The starting design was a helical minibinder of 72 residues, set against the head-tail connector protein from Gemmiger. All structures and binding effects described here were computed, and none was measured.

Target sequence: MKLLEVDTATAASYCNVPDYDTDGIKVLETIVMPAAKARLESYTGMKAEALNEYEDVTVAYLALCSFLYDNRSMVVENDKENAVLDAFLAAYCVNLVPGAGDA

Starting binder sequence: SNKEEREAKILKLKIRLILKKIELMSIYIKYENNQDKLSKEEKEKMIKEMKELMKEIQEIMKEIKEEEKKLQ

Predicted complex (target, then binder):
Amino acid sequence: MKLLEVDTATAASYCNVPDYDTDGIKVLETIVMPAAKARLESYTGMKAEALNEYEDVTVAYLALCSFLYDNRSMVVENDKENAVLDAFLAAYCVNLVPGAGDA
Amino acid sequence: SNKEEREAKILKLKIRLILKKIELMSIYIKYENNQDKLSKEEKEKMIKEMKELMKEIQEIMKEIKEEEKKLQ
């Protein structure tokens, strides 16, 4: 399956969002799926149209959708998605994961 | 060509990197949200998993940089 062939129904099935959950489907379609696509473009440095030629990318897209949907309280507040990611990366940069200095 | 093969390798490494970062963030969020429910042993296991993923991420990032230099 190519990246641009993934529709809302396919993503909902992968993310375990039932079709009667109209609020969840709306969040998935209007927030999660665009955010996951934008994240892929940022990470790869490629536009979605170019990524569409690499079917392995679709696995990463669906994984991002599932992750962002499961943590959608962070995604719904777009500015906070970046803040959470930045805080997490800062924890790495300063070895703030408990016990990180043991190696 | 060697250029096209190298670009495809870099893309595959970037896909691996995304998946590893997702795995690490998932463990981190689970750890943070459940600290008062996790035993000391469970916390230590999760910290070890996160450290291992951090090392993998750093290795992948280094490999991407090396491959990108070869594209010059």

The binder lay on the target through its first helix. Its Leu11, Lys14, Ile15, Ile18 and Leu19 covered a surface around the target's Tyr43, Thr44, Val57 and Ala60. Farther along, its Ile22, Leu24, Met25, Tyr28 and Ile29 met a hydrophobic stretch that included the target's Leu64, Phe67 and Phe88. Each step below mutated the binder and was compared with the running best, initially this design.

Step 1 changed Leu11 to Asp. The leucine had rested against the target's Thr44, Met46 and Tyr54. Predicted affinity was lower, and the variant could not be placed reliably. A carboxylate is costly to strip of water and probably suited this largely nonpolar patch poorly.

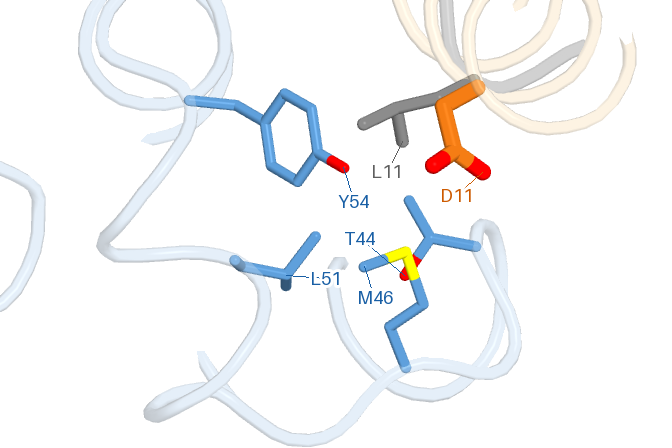
Leu11 to Asp, overlaid on the earlier pose near the target's Thr44, Met46, Leu51 and Tyr54, with the old side chain gray, the new one orange and target residues blue. Dashes in these pictures mark polar contacts in a single prediction; a bond that most other predictions lack is treated as absent in the text.

Step 2 took Lys51 to Phe, at a second-helix position with no consistent target contact. The mutation was predicted to impair binding. The pose became uncertain, and with no contact to lose, the cause was unclear.

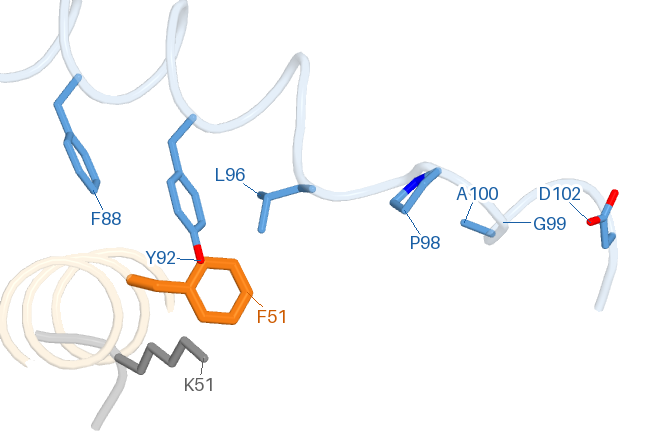
Lys51 to Phe, with the target's Phe88, Tyr92, Leu96 and Pro98.

In step 3, Lys14 to Leu replaced a residue that lay against the target's Thr44 and hydrogen-bonded to its backbone. Predicted affinity was essentially unchanged, and lysine stayed. The leucine only grazed the target's Tyr43 and Thr44, suggesting that the hydrogen bond was dispensable in this design.

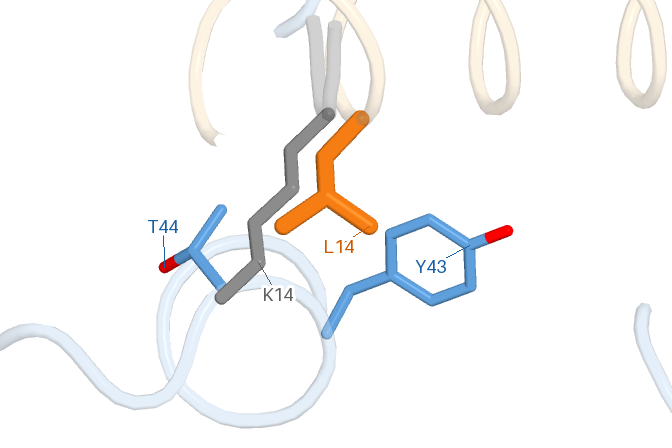
Lys14 to Leu beside the target's Tyr43 and Thr44.

Step 4 changed the same unengaged Lys51 to Tyr. This was computed to be unfavorable and yielded no dependable pose. Both aromatics had now fared worse than lysine, perhaps because a flexible, charged side chain suited the site better than a rigid ring.

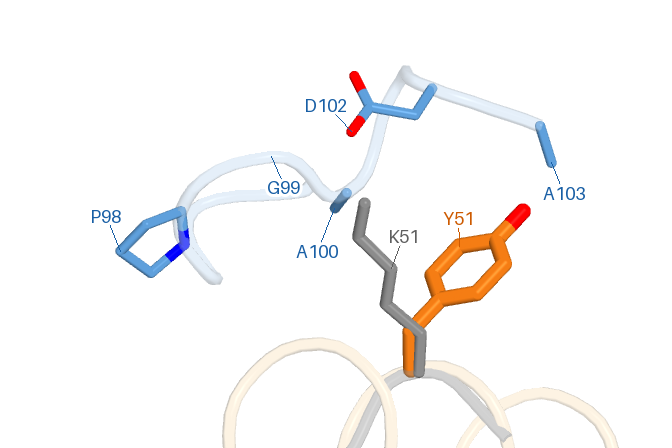
Lys51 to Tyr, overlaid on the earlier pose near the target's Pro98, Gly99 and Ala100.

Step 5 mutated Met25 to Ser. The methionine had reached the target's Phe67 and Leu85. Predicted affinity was higher, and the variant became the running best. Serine still touched Phe67, while the pose shifted and the binder's Leu24 left the target's Phe88. The smaller side chain may have let the helix settle more comfortably, even at the cost of some contact.

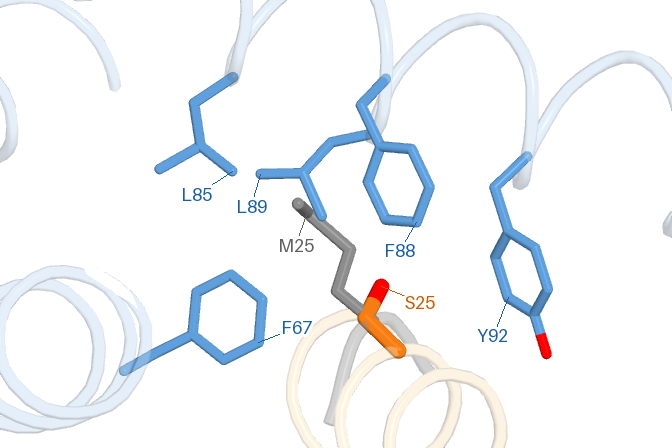
Met25 to Ser among the target's Phe67, Leu85 and Phe88.

With Ser25 carried forward, step 6 changed Ile15 to Leu, where isoleucine had touched the target's Asp56 and Val57. The predicted effect was neutral, so the running best stood. In a shifted pose, leucine kept both contacts and added the target's Ala60. The two isomers seemed to cover this surface about equally well.

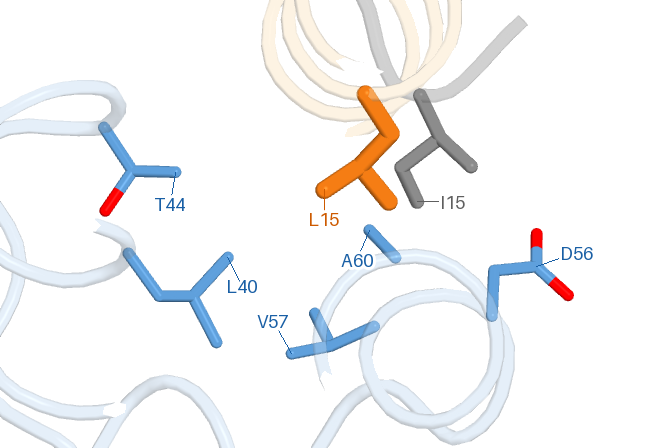
Ile15 to Leu near the target's Asp56, Val57 and Ala60.

Step 7 was Tyr28 to Arg, removing a ring that had leaned on the target's Phe88. The predicted effect was negative, and no trustworthy pose emerged. A positive charge may have been unwelcome beside this hydrophobic surface.

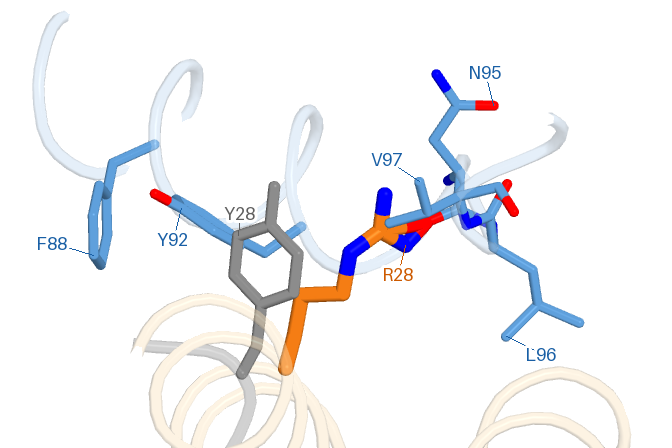
Tyr28 to Arg near the target's Phe88, Tyr92 and Leu96.

Step 8 paired Lys14 to Asn with Gln58 to Leu. The lysine had bonded to the backbone of the target's Thr44, and the glutamine, on the second helix, had touched the target's Val97. Predicted affinity was far lower, with the binder's placement left in doubt. Lys14 had been replaceable earlier, which cast some suspicion on Leu58, but asparagine favors helices less than leucine does and could also have been responsible.

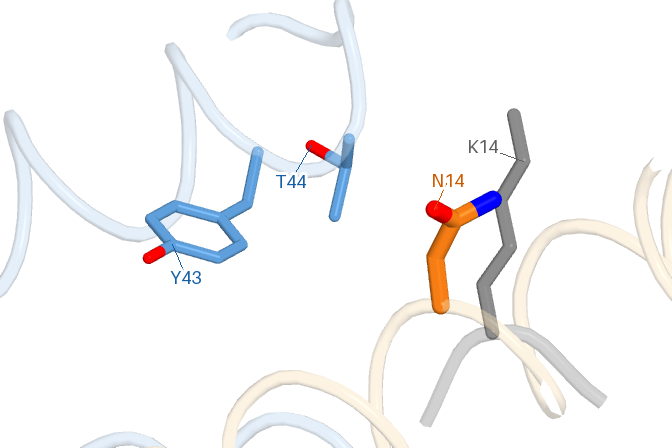
Lys14 to Asn beside the target's Tyr43 and Thr44.

Step 9 combined Ile22 to Leu and Ser26 to Ala. The isoleucine had nestled against the target's Ala63, Leu64 and Phe67, while the serine merely brushed Phe67. The pair was computed to be unfavorable, and its pose was unreliable. The site may have needed isoleucine's particular branching, although the serine mutation could not be excluded as the cause.

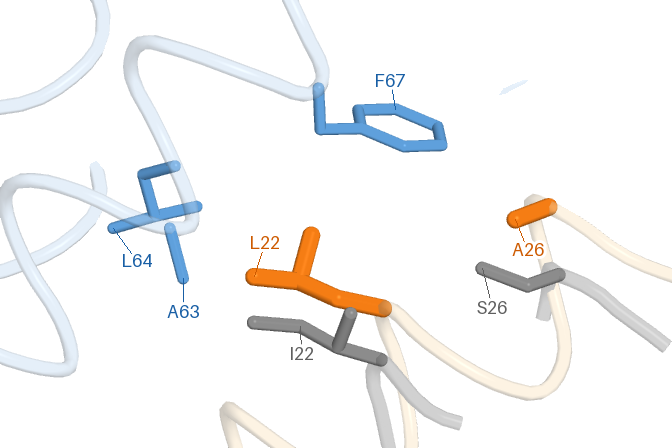
Ile22 to Leu and Ser26 to Ala, with the target's Ala63, Leu64 and Phe67.

In step 10, Leu17 to Ala accompanied Ile18 to Leu. Leu17 had made no lasting target contact, and Ile18 had lain against the target's Tyr43 and Leu64. The pair was predicted to improve binding, and both mutations entered the running best. Ala17 lightly touched Tyr43, while Leu18 rested on that tyrosine and hydrogen-bonded to it through its own backbone. The pose shifted, moving the binder's Ile15 from the target's Asp56 to Ala60. A closer fit around Tyr43 was a plausible reason, though neither mutation could be credited alone.

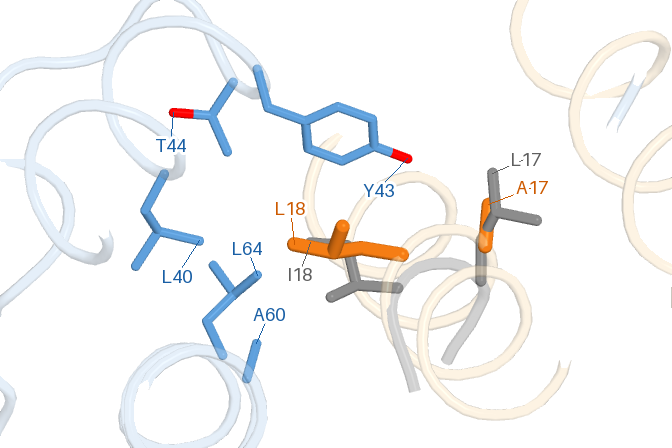
Ile18 to Leu and Leu17 to Ala near the target's Tyr43, Thr44 and Leu64.

Step 11 made Leu11 to Tyr and Leu19 to Glu. Leu11 by now sat among the target's Thr44, Met46, Leu51, Tyr54 and Val57, and Leu19 covered the target's Ala60. The predicted effect was strongly negative. The binder adopted a different pose, with Tyr11 on the target's Val84 and Glu19 lacking a regular partner. Excess bulk in the pocket, a charge over Ala60, or both could have displaced it.

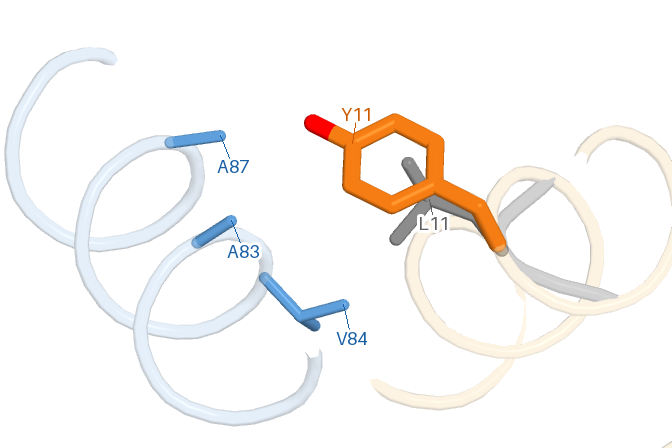
Leu11 to Tyr near the target's Ala83, Val84 and Ala87, with the old binder overlaid on the new pose.

Step 12 revisited Ile15 to Leu, with the isoleucine now on the target's Val57 and Ala60. Predicted affinity hardly moved, and isoleucine was retained. Leucine touched the target's Asp56 and Val57, and the binder's Tyr28 picked up the target's Phe88. Again the site appeared to accept either shape.

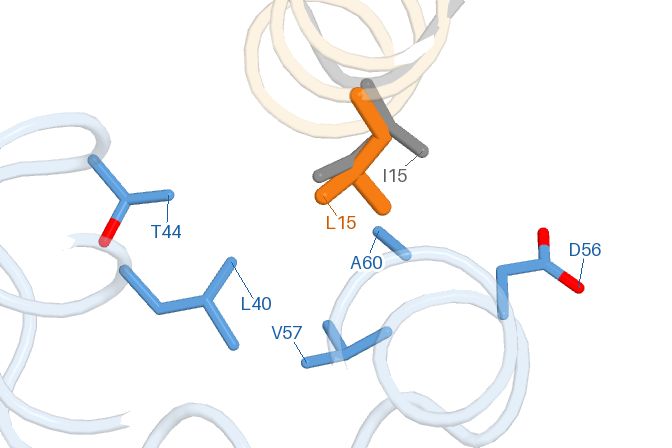
Ile15 to Leu with the target's Asp56, Val57 and Ala60.

Step 13 joined Tyr28 to Gln with Lys45 to Arg. The tyrosine had rested on the target's Leu96, whereas the second-helix lysine had no persistent contact. The computed effect was negligible, and neither mutation was kept. Neither new residue engaged the target steadily, though the binder's Leu19 gained the target's Val59. The ring thus seemed dispensable here, hinting that arginine's charge or length had caused the earlier loss at position 28.

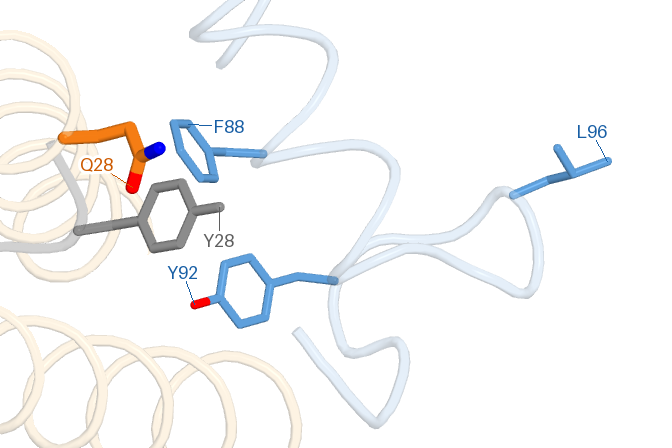
Tyr28 to Gln near the target's Phe88, Tyr92 and Leu96.

Step 14 changed the second helix's Met54 to Asn. The methionine had only skimmed the target's Tyr92, Val94, Val97 and Ala100. The mutation was computed to be favorable and joined the running best. Asparagine settled against Val94 and Val97, and the binder's Leu24 and Ser25 both gained contact with the target's Phe88. The shorter side chain probably allowed a snugger approach, since no new hydrogen bond appeared to explain the gain.

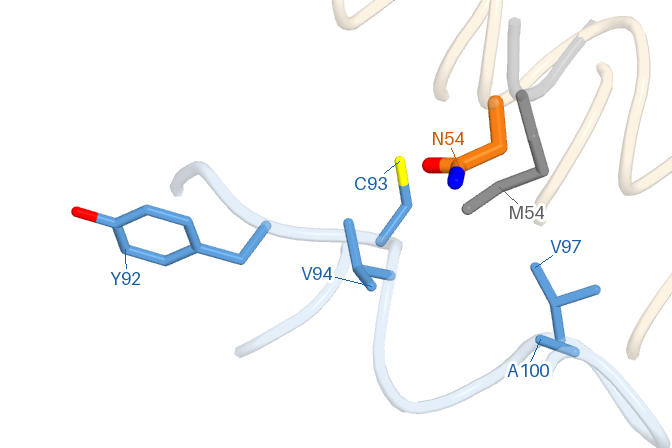
Met54 to Asn near the target's Tyr92, Val94, Val97 and Ala100.

Step 15 enlarged Leu24 to Trp, where leucine had contacted the target's Phe88 and Cys93. Predicted affinity was much lower. Tryptophan lay on the target's Tyr92 and Cys93, and the binder's Ile29 gained Phe88. However, the binder's Leu11 lost the target's Val57, its Lys14 lost the bond to Thr44, and its Met50 lost Pro98. The large ring likely acted as a wedge, loosening distant contacts.

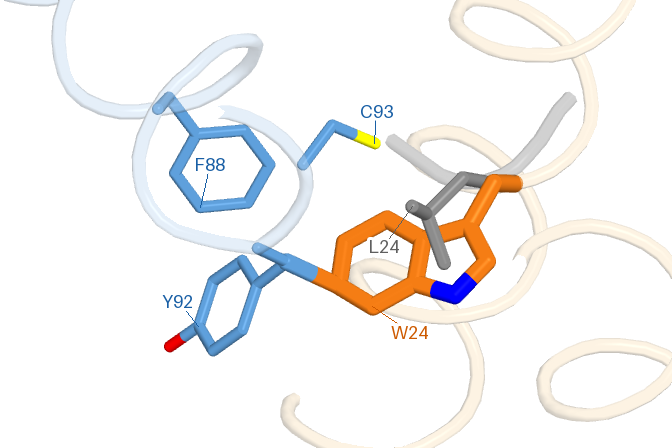
Leu24 to Trp among the target's Phe88, Tyr92 and Cys93.

In step 16, Ser25 to Ile replaced a residue tucked against the target's Phe67 and Phe88. This was predicted to impair binding. Isoleucine kept both contacts and reached the target's Leu96, as did the binder's Leu24, so broader contact did not mean a better prediction. Serine had now outperformed both methionine and isoleucine, consistent with limited room at this position.

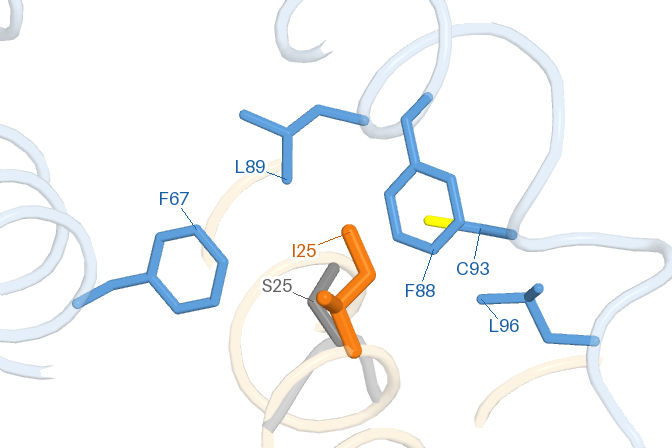
Ser25 to Ile among the target's Phe67, Phe88 and Leu96.

Step 17 mutated Ile22 to Tyr at the site formed by the target's Ala63, Leu64 and Phe67. The variant was computed to be highly unfavorable. Tyrosine kept Leu64 and Phe67 and hydrogen-bonded to the target's Arg39, but the pose shifted. The binder's Leu18 lost its backbone bond to the target's Tyr43, and its Tyr28 and Met50 parted from the target's Leu96 and Pro98, respectively. The ring apparently fitted too poorly for its new bond to compensate.

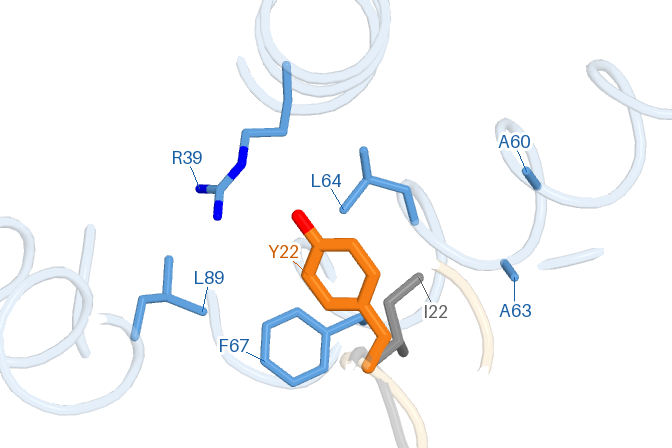
Ile22 to Tyr with the target's Arg39, Ala63, Leu64 and Phe67.

The best design overall came from step 14 and carried Leu17 to Ala, Ile18 to Leu, Met25 to Ser and Met54 to Asn. Its predicted affinity was far higher than that of the start, and its interface was modelled with confidence.

Final binder sequence: SNKEEREAKILKLKIRALLKKIELSSIYIKYENNQDKLSKEEKEKMIKEMKELNKEIQEIMKEIKEEEKKLQ

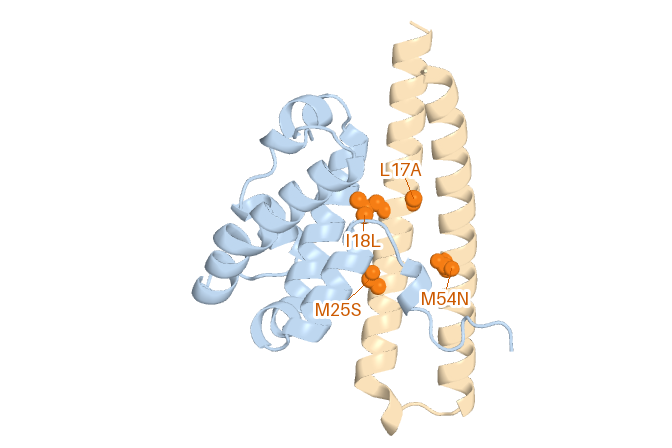
The final complex, with the target pale blue, the binder pale orange and side chains that differ from the start as orange spheres.

For this target, the predictions favored a first helix lined with medium-sized aliphatic side chains. Leu11 filled the pocket around the target's Met46 and Tyr54, isoleucine or leucine at 15 met Val57, Leu19 covered Ala60, Ile22 fitted against Ala63, Leu64 and Phe67, and Leu24 met Phe88 and Cys93. Leu18, introduced with Ala17, engaged the target's Tyr43. Compact residues were preferred at two closer approaches: Ser25 against the target's Phe67 and Phe88, and Asn54 against its Val94 and Val97. The binder's Tyr31, Ile47 and Met50 added contact with the target's Pro98, although they were never varied.

The predictions disfavored large aromatics at binder positions 22, 24 and 51, aspartate at 11, arginine at 28 and larger hydrophobic residues at 25. Tyrosine at 11, glutamate at 19, asparagine at 14, leucine at 22 or 58 and alanine at 26 were suspect only as members of pairs. Overall, the predictions rewarded side chains sized to let both helices sit together on the target, even over bulkier ones that offered extra local contacts.